The target was a lipoyl-binding domain-containing protein from Bacteroidota.

Target sequence: MFIIDNTEYRTTLSAKYLKRKPYIIKNPKMLLAFMPGNIEEICVKKNDLVKMGEKLLVLEAMKMKNEILSPFDGKIKQVLVNKNDKVVKSQLLIELQ

Starting nanobody, numbered sequentially along the chain: QVQLVESGGGLVQAGDSLRLSCAASGRTSSIELVAWFRQAPGKEREFVAAIMWYLPIVYYADSVRGRFTISKDNAKNTVNLRMNSLKSEDTAIYYCAAIVELTEDGLQEPGEYDYWGQGTQVTVSS

A model of the two together, with the target as the first chain:
Amino acid sequence: MFIIDNTEYRTTLSAKYLKRKPYIIKNPKMLLAFMPGNIEEICVKKNDLVKMGEKLLVLEAMKMKNEILSPFDGKIKQVLVNKNDKVVKSQLLIELQ
Amino acid sequence: QVQLVESGGGLVQAGDSLRLSCAASGRTSSIELVAWFRQAPGKEREFVAAIMWYLPIVYYADSVRGRFTISKDNAKNTVNLRMNSLKSEDTAIYYCAAIVELTEDGLQEPGEYDYWGQGTQVTVSS
């Protein structure tokens, strides 16, 4: 809460602003479960070097094998799930550095 | 509001590769997911592959997994489908489709898609 300029959020971060920016850009180094599901495959481990587009894991949800890819060239900081784990929406799966 | 135009279809031999492109225009910031469907003569449209517009998440039908690769060129607002090891059963009209409000419902249902291209023919001769 903040006004003054800053007294209100300017809840004027209004529908118009949100339409122009339909997403809040999340931390691309933190790969979250897009939806609930089961971890079917883990393709990487801590300290692996990965390239943009490289398959990191497979999340099975709603009868679909969702391949989650690396968004950039980087290094695996940690893998927080194991094969056959059940995950919930927004659960952190892999962190990149 | 969103227009989708497919290109890259043609006549090829079994075993060949082909690259399809789907150029998106209009209010492309509203797109959440783009998919390729295909329709062979006498059959219903079937899901081929999809890619999320803003996340590095891809999906493949089992019949094409390992042979087809979907990717997005952000600079051109274009989704590409690289089709390798083509078979005669891949012969179809290929359609690009977009969802502007993604739900947890199945991506394989054509009725979930808000915008469609007009299609591009792929013919694979044996």

All structures and changes in binding described here were computed predictions, with nothing measured in the lab.

## Step 1: M52V

The swap M52V gave a far poorer predicted binder than the starting design, which was the first parent. In the parent, Met52 of the binder's CDR2 loop lay against the target's Phe34. With valine there, the model found no reliable placement for the nanobody. Valine is also hydrophobic, but it is shorter and branches close to the backbone, so it may have been unable to reach the aromatic ring.

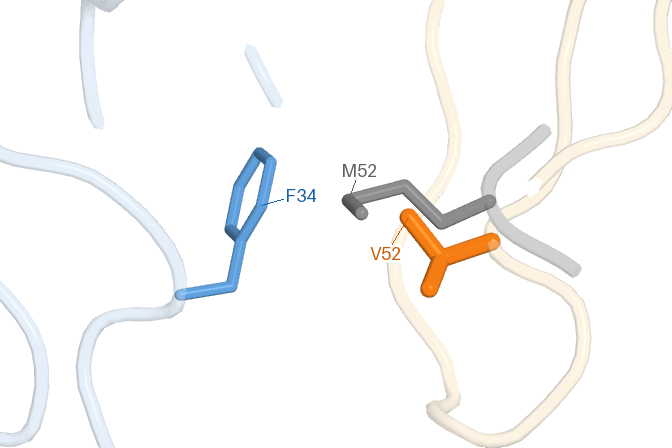
Close-up of M52V near the target's Phe34, with the old side chain in gray, the new one in orange and target residues in blue. In every panel, a dashed line is a polar contact in that particular model; the text counts only contacts that most of the models share.

## Step 2: V58I

With V58I, the modelled interaction got weaker. Val58 in CDR2 had made a backbone-to-backbone hydrogen bond with the target's Glu67, part of a strand, while its side chain rested on Glu67 and Leu69. Isoleucine adds just one carbon and can make the same backbone bond, yet the variant's position on the target was uncertain. The contacts did not explain the loss, and Val58 stayed.

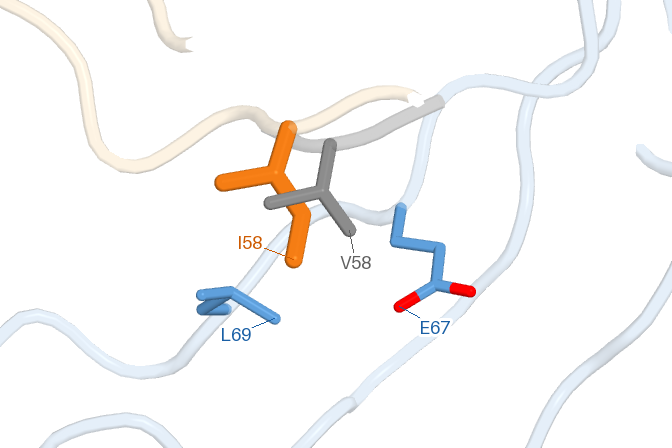
V58I beside the target's Glu67 and Leu69.

## Step 3: L102W+Q108L

Together, L102W+Q108L were predicted to destabilize the complex severely. Both positions lie in CDR3, where Leu102 had touched the target's Phe34 and Gln108 its Met64. No dependable arrangement emerged for the variant. Tryptophan may have been too bulky, or the loop may have needed its polar glutamine, but the paired swaps could not be judged separately. Neither was kept.

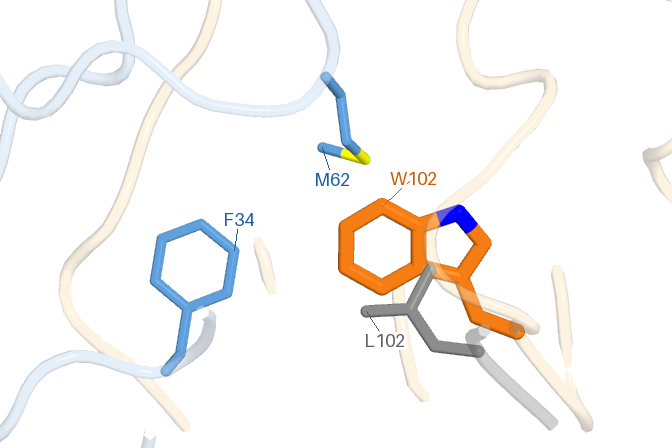
L102W with the target's Phe34 and Met62.

## Step 4: S29E+V58T

The pair S29E+V58T made a much poorer predicted binder and was dropped. Ser29 in CDR1 had only grazed the target's Pro22, whereas Val58 sat against the strand at Glu67 and Leu69. The variant could not be placed with confidence. Threonine has valine's shape but trades a methyl for a hydroxyl, which could suit a leucine neighbor badly. The new charge at position 29 might also have contributed.

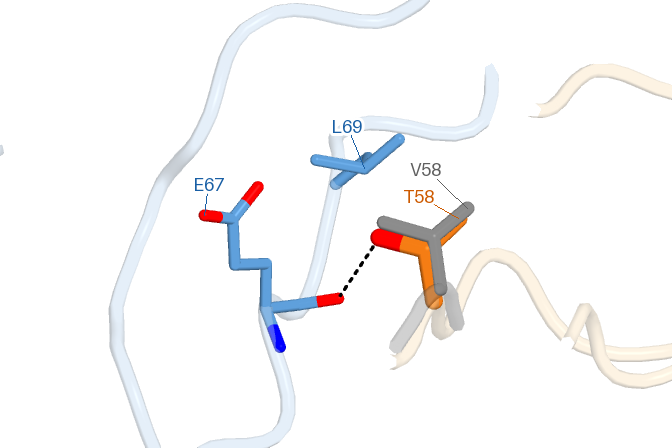
V58T next to the target's Glu67 and Leu69.

## Step 5: P56R+D105R

The modelled interaction became far weaker with P56R+D105R. Pro56 in CDR2 had formed a backbone hydrogen bond with the target's Leu69 and nestled against Leu69 and Pro71, while Asp105 in CDR3 had just brushed the target's Met62. The model could not settle on a complex for the variant. Losing proline's rigidity beside a backbone bond was a plausible cause, though the charge reversal at position 105 could not be excluded. The parent was retained.

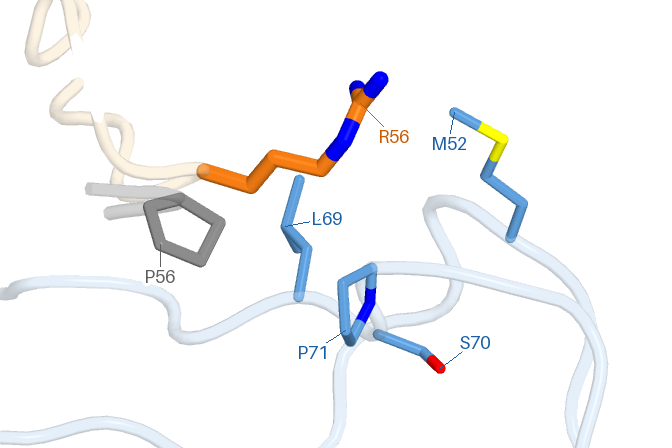
P56R among the target's Met52, Leu69, Ser70 and Pro71.

## Step 6: S29T

S29T left the predicted stability of the complex essentially unchanged. The binder's Ser29 had made glancing contact with the target's Pro22, and Thr29 made equally faint contact with Arg20. At the fringe of the interface, an extra methyl group apparently had little to gain or disturb. The starting design remained the parent.

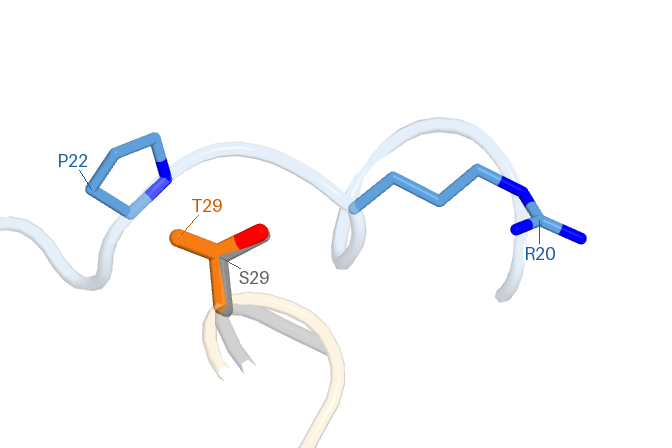
S29T near the target's Arg20 and Pro22.

## Step 7: V58H

V58H was predicted to destabilize the complex greatly, and was set aside. In place of valine's backbone bond to the target's Glu67 and its packing with Glu67 and Leu69, there was no trustworthy binding geometry to inspect. Histidine brings a flat, polar ring, which was probably a poor substitute for an aliphatic side chain lying across this strand.

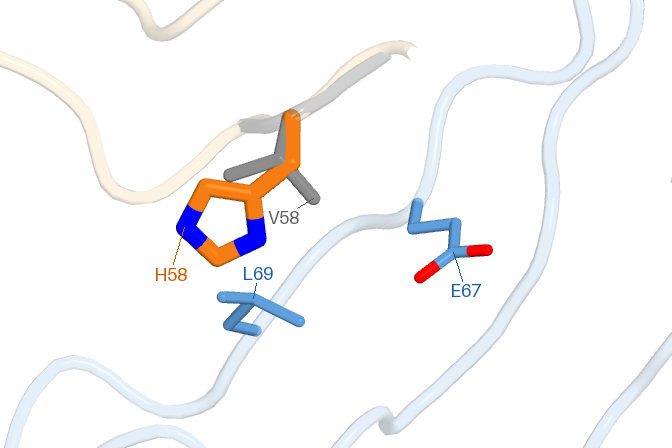
V58H laid onto the earlier design's pose, with the target's Glu67 and Leu69.

## Step 8: I57L+E104L

Combining I57L+E104L produced a far poorer predicted binder. Ile57 in CDR2 had touched both Phe34 and Ile68 of the target, and Glu104 in CDR3 had skimmed its Met35, Pro36 and Met62. The variant's placement was unreliable. Leucine has the same atoms as isoleucine but branches farther from the backbone, which might have spoiled the fit at position 57. This step could not separate that effect from the change at 104, and both swaps were discarded.

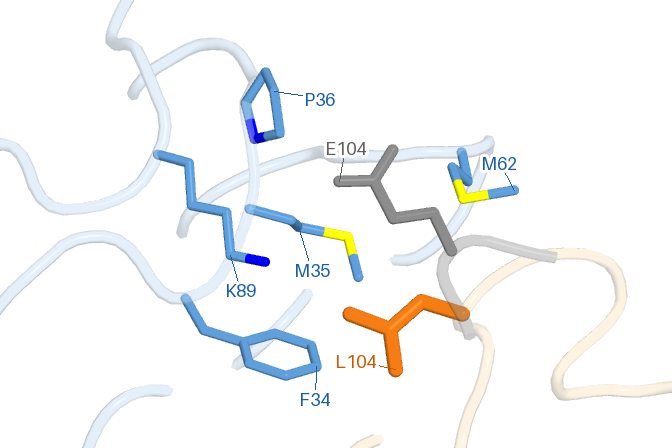
E104L laid onto the earlier design's pose, near the target's Phe34, Met35, Pro36 and Met62.

## Step 9: I57V+Y59F

With I57V+Y59F, the modelled interaction got stronger. In CDR2, the smaller Val57 kept contact with the target's Phe34 but no longer reached Ile68. Tyr59 had lain against the target's Met64 and Asn66 and hydrogen-bonded to Asn66. Phe59 gave up that bond, kept both neighbors, and also met Phe34 and Met62.

Broader nonpolar packing may have outweighed the lost hydrogen bond, although neither swap could be credited alone. Both were carried forward in the new parent.

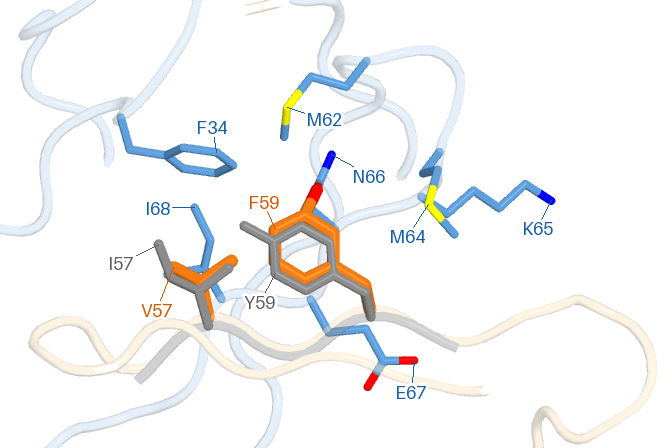
I57V+Y59F with target residues including Phe34, Met62, Met64, Asn66 and Ile68.

## Step 10: M52F

M52F was predicted to stabilize the complex greatly, and this variant became the parent. Like the methionine before it, the binder's Phe52 lay against the target's Phe34. The nanobody also shifted, so that its framework Phe47 left the target's Met64, and its Phe59 left Phe34 and Met62.

The contacts alone therefore did not account for the gain. A broad, rigid ring probably covered Phe34 better than a flexible methionine, a reading consistent with the loss seen for the short valine in step 1.

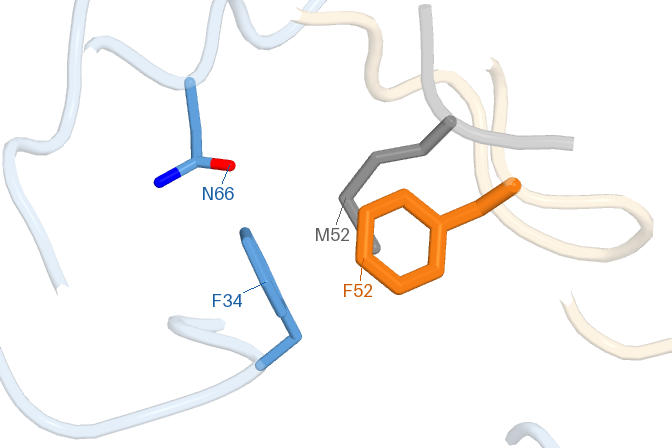
M52F beside the target's Phe34 and Asn66.

## Step 11: F59I

The swap F59I yielded a better predicted binder. After the previous shift, the binder's Phe59 had been left resting only on the target's Met64. Ile59 reached both Met64 and Asn66, and the binder's Phe47 regained its contact with Met64. A compact, branched side chain seemed to fit this space better than a ring, perhaps letting the framework draw closer. Ile59 joined Phe52 and Val57 in the parent.

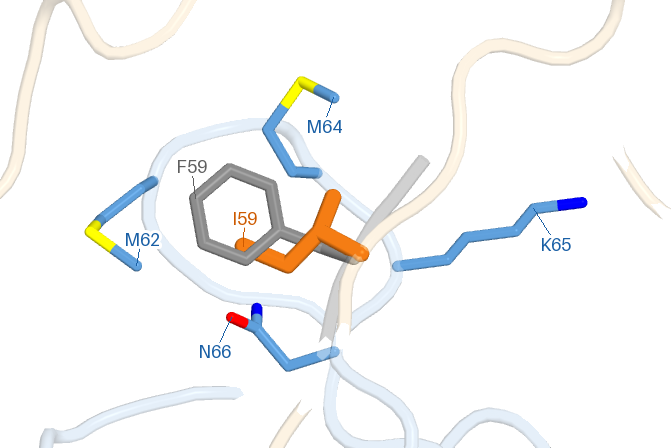
F59I among the target's Met62, Met64, Lys65 and Asn66.

## Step 12: F52Y

The modelled interaction was about as strong with F52Y as without it. In the parent, the binder's Phe52 touched the target's Phe34 and Met62. Tyr52 kept Phe34, lost Met62 and hydrogen-bonded to Asn66. The nanobody moved as well, taking its Glu104 from the target's Met35 to Met62. The aromatic ring appeared to be what mattered, since a new hydrogen bond, which must repay the cost of shedding water, brought no net benefit. Phe52 stayed.

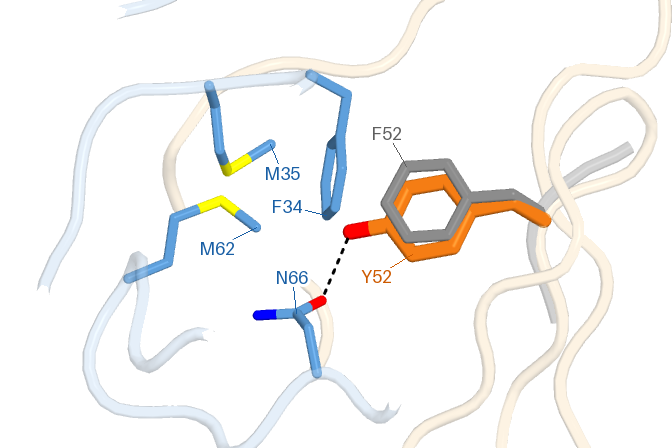
F52Y with the target's Phe34, Met35, Met62 and Asn66.

## Step 13: E104S

E104S gave neither a better nor a poorer predicted binder. Glu104 in CDR3 had leaned on the target's Met35, while the shorter serine made no consistent contact with the target. The binder shifted, and its Val57 lost a contact with the target's Ile68 that had returned in the parent. Because these losses cost nothing evident, the touch on Met35 seemed dispensable. The parent was unchanged.

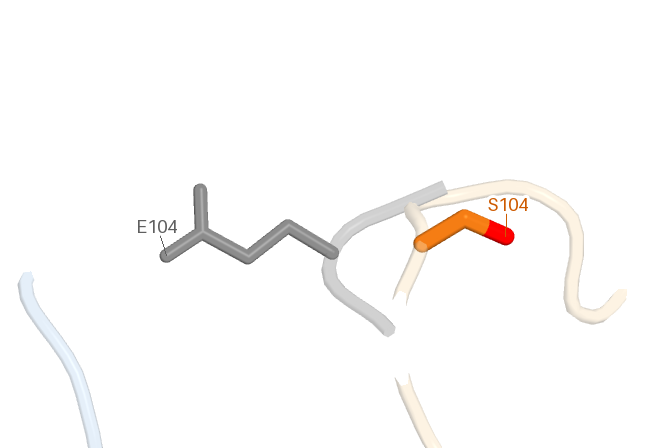
Close-up of E104S, with the old binder laid onto the new pose and no target residue near enough to be drawn.

## Step 14: E104G

Predicted stability held roughly level with E104G, and the swap was not adopted. Glycine gave up the contact with the target's Met35 and only brushed Met62. Again the binder moved and its Val57 parted from the target's Ile68. Removing the side chain altogether supported the inference that Glu104 contributed little to the modelled interface.

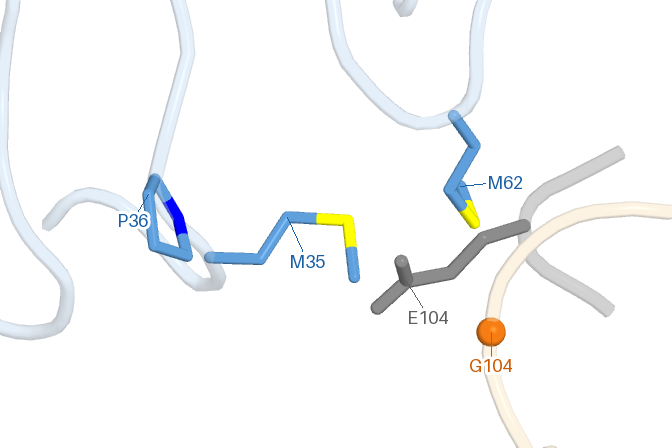
E104G near the target's Met35, Pro36 and Met62.

## Step 15: I59V+L107G

I59V+L107G made no appreciable difference to the modelled interaction. The binder's Val59 touched the target's Met64 and Asn66, just as isoleucine had. In CDR3, Gly107 lost leucine's contact with the target's Met62 and merely grazed Met64, while Glu104 came away from Met35. Valine seemed an adequate stand-in and Leu107 seemed inessential, though opposing effects might have cancelled. Neither swap was carried forward.

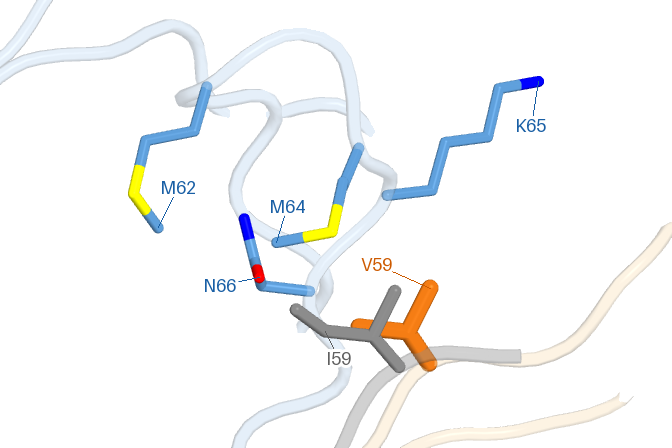
I59V beside the target's Met62, Met64, Lys65 and Asn66.

## Step 16: I59P

A far poorer predicted binder resulted from I59P. Pro59 still touched the target's Met64 and Asn66, but the nanobody sat differently. Its Leu55 moved from the target's Phe34 to Tyr23. The target's Lys65 gained a backbone hydrogen bond with the binder's Tyr60 and a salt bridge with Asp62, and was no longer near the like-charged Arg65.

These changes looked favorable in part, so the contacts did not explain the loss. Proline restricts the backbone and lacks an amide hydrogen, and it may have distorted the stretch of CDR2 that paired with the target. Ile59 was retained.

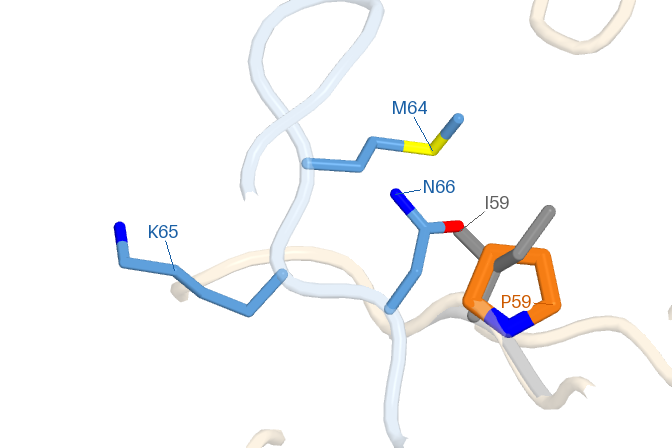
I59P with the target's Met64, Lys65 and Asn66, the old binder laid onto the new pose.

## Step 17: V57L

V57L was predicted to destabilize the complex sharply. The parent's Val57 fitted among the target's Phe34, Asn66 and Ile68, whereas Leu57 kept Phe34 and Ile68 but lost Asn66. Valine and the original isoleucine both branch at the first side-chain carbon, which favors an extended backbone and keeps their bulk close to it. Leucine's different shape probably suited this site badly, and may have contributed to the loss in step 8. Val57 stayed.

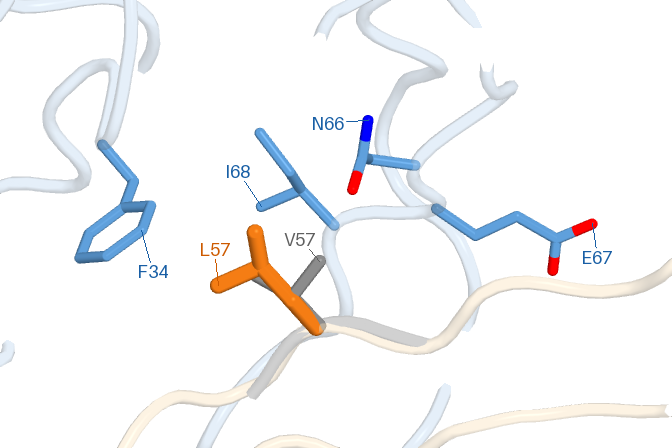
V57L among the target's Phe34, Asn66, Glu67 and Ile68.

## Step 18: V58L

With V58L, the design was a comparable predicted binder to the parent. Leu58 preserved the backbone hydrogen bond to the target's Glu67 and the contact with Leu69, losing only the packing against Glu67. This position thus tolerated a larger aliphatic side chain. Why isoleucine had fared worse was unclear, but it had been tried in an earlier parent, so the two were not directly comparable. Valine was kept.

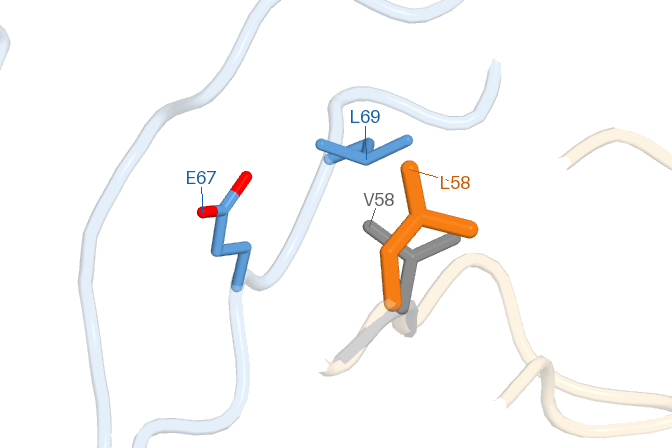
V58L against the target's Glu67 and Leu69.

## Step 19: I59W

The modelled interaction got much weaker with I59W, and the swap was rejected. Trp59 touched the target's Met64 and Asn66 as isoleucine had, and the binder's Arg65 even moved away from the like-charged target Lys65. Neither observation explained the loss. The large indole ring was probably too bulky for a space where isoleucine had already outperformed phenylalanine.

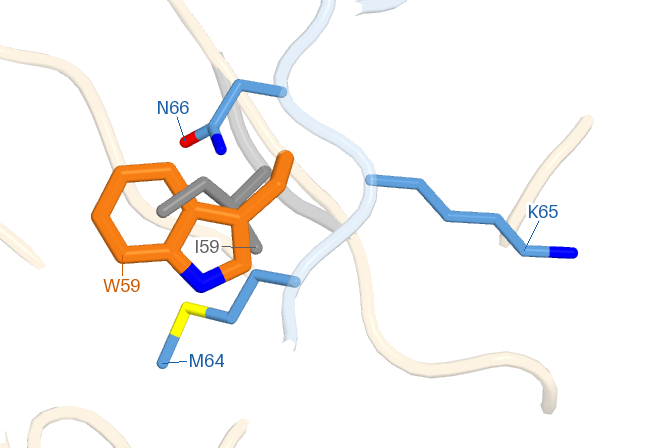
I59W with the target's Met64, Lys65 and Asn66, the old binder laid onto the new pose.

## The resulting design

The best design was the one from step 11, carrying M52F+I57V+Y59I relative to the start. It was a far better predicted binder than the starting nanobody, with a confidently modelled interface.

Final sequence: QVQLVESGGGLVQAGDSLRLSCAASGRTSSIELVAWFRQAPGKEREFVAAIFWYLPVVIYADSVRGRFTISKDNAKNTVNLRMNSLKSEDTAIYYCAAIVELTEDGLQEPGEYDYWGQGTQVTVSS

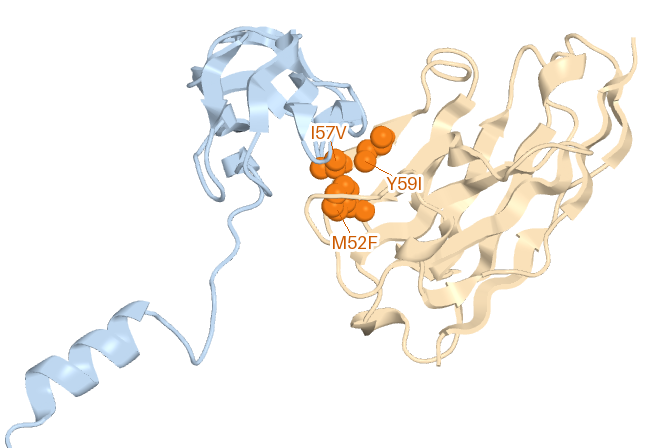
The whole final complex, with the target in pale blue, the binder in pale orange and the side chains that differ from the start as orange spheres.

## What the predictions favored

The modelled interface centered on CDR2. The binder's Pro56 and Val58 made backbone hydrogen bonds to the target's strand at Leu69 and Glu67, while neighboring side chains covered Phe34, Met62, Met64 and Ile68. The framework added Phe47 against Met64, and Tyr60 and a salt bridge from Arg65 at Glu67. CDR3 touched the target's methionines, but its Glu104 could be trimmed without evident cost.

The predictions favored an aromatic ring at binder position 52, either phenylalanine or tyrosine, against the target's Phe34. Position 57 suited a side chain branched next to the backbone, valine or isoleucine. Position 58 accepted valine or leucine, and position 59 did best with a compact aliphatic residue, isoleucine or probably valine, against Met64 and Asn66.

They argued against valine at 52, leucine at 57, histidine and, less strongly, isoleucine at 58, and proline or tryptophan at 59. Threonine at 58 and replacements for Pro56, Leu102 and Gln108 also called for caution, though these fared badly only in paired swaps. Overall, the predictions favored well-fitted nonpolar side chains around an undisturbed backbone pairing, more than additional polar bonds.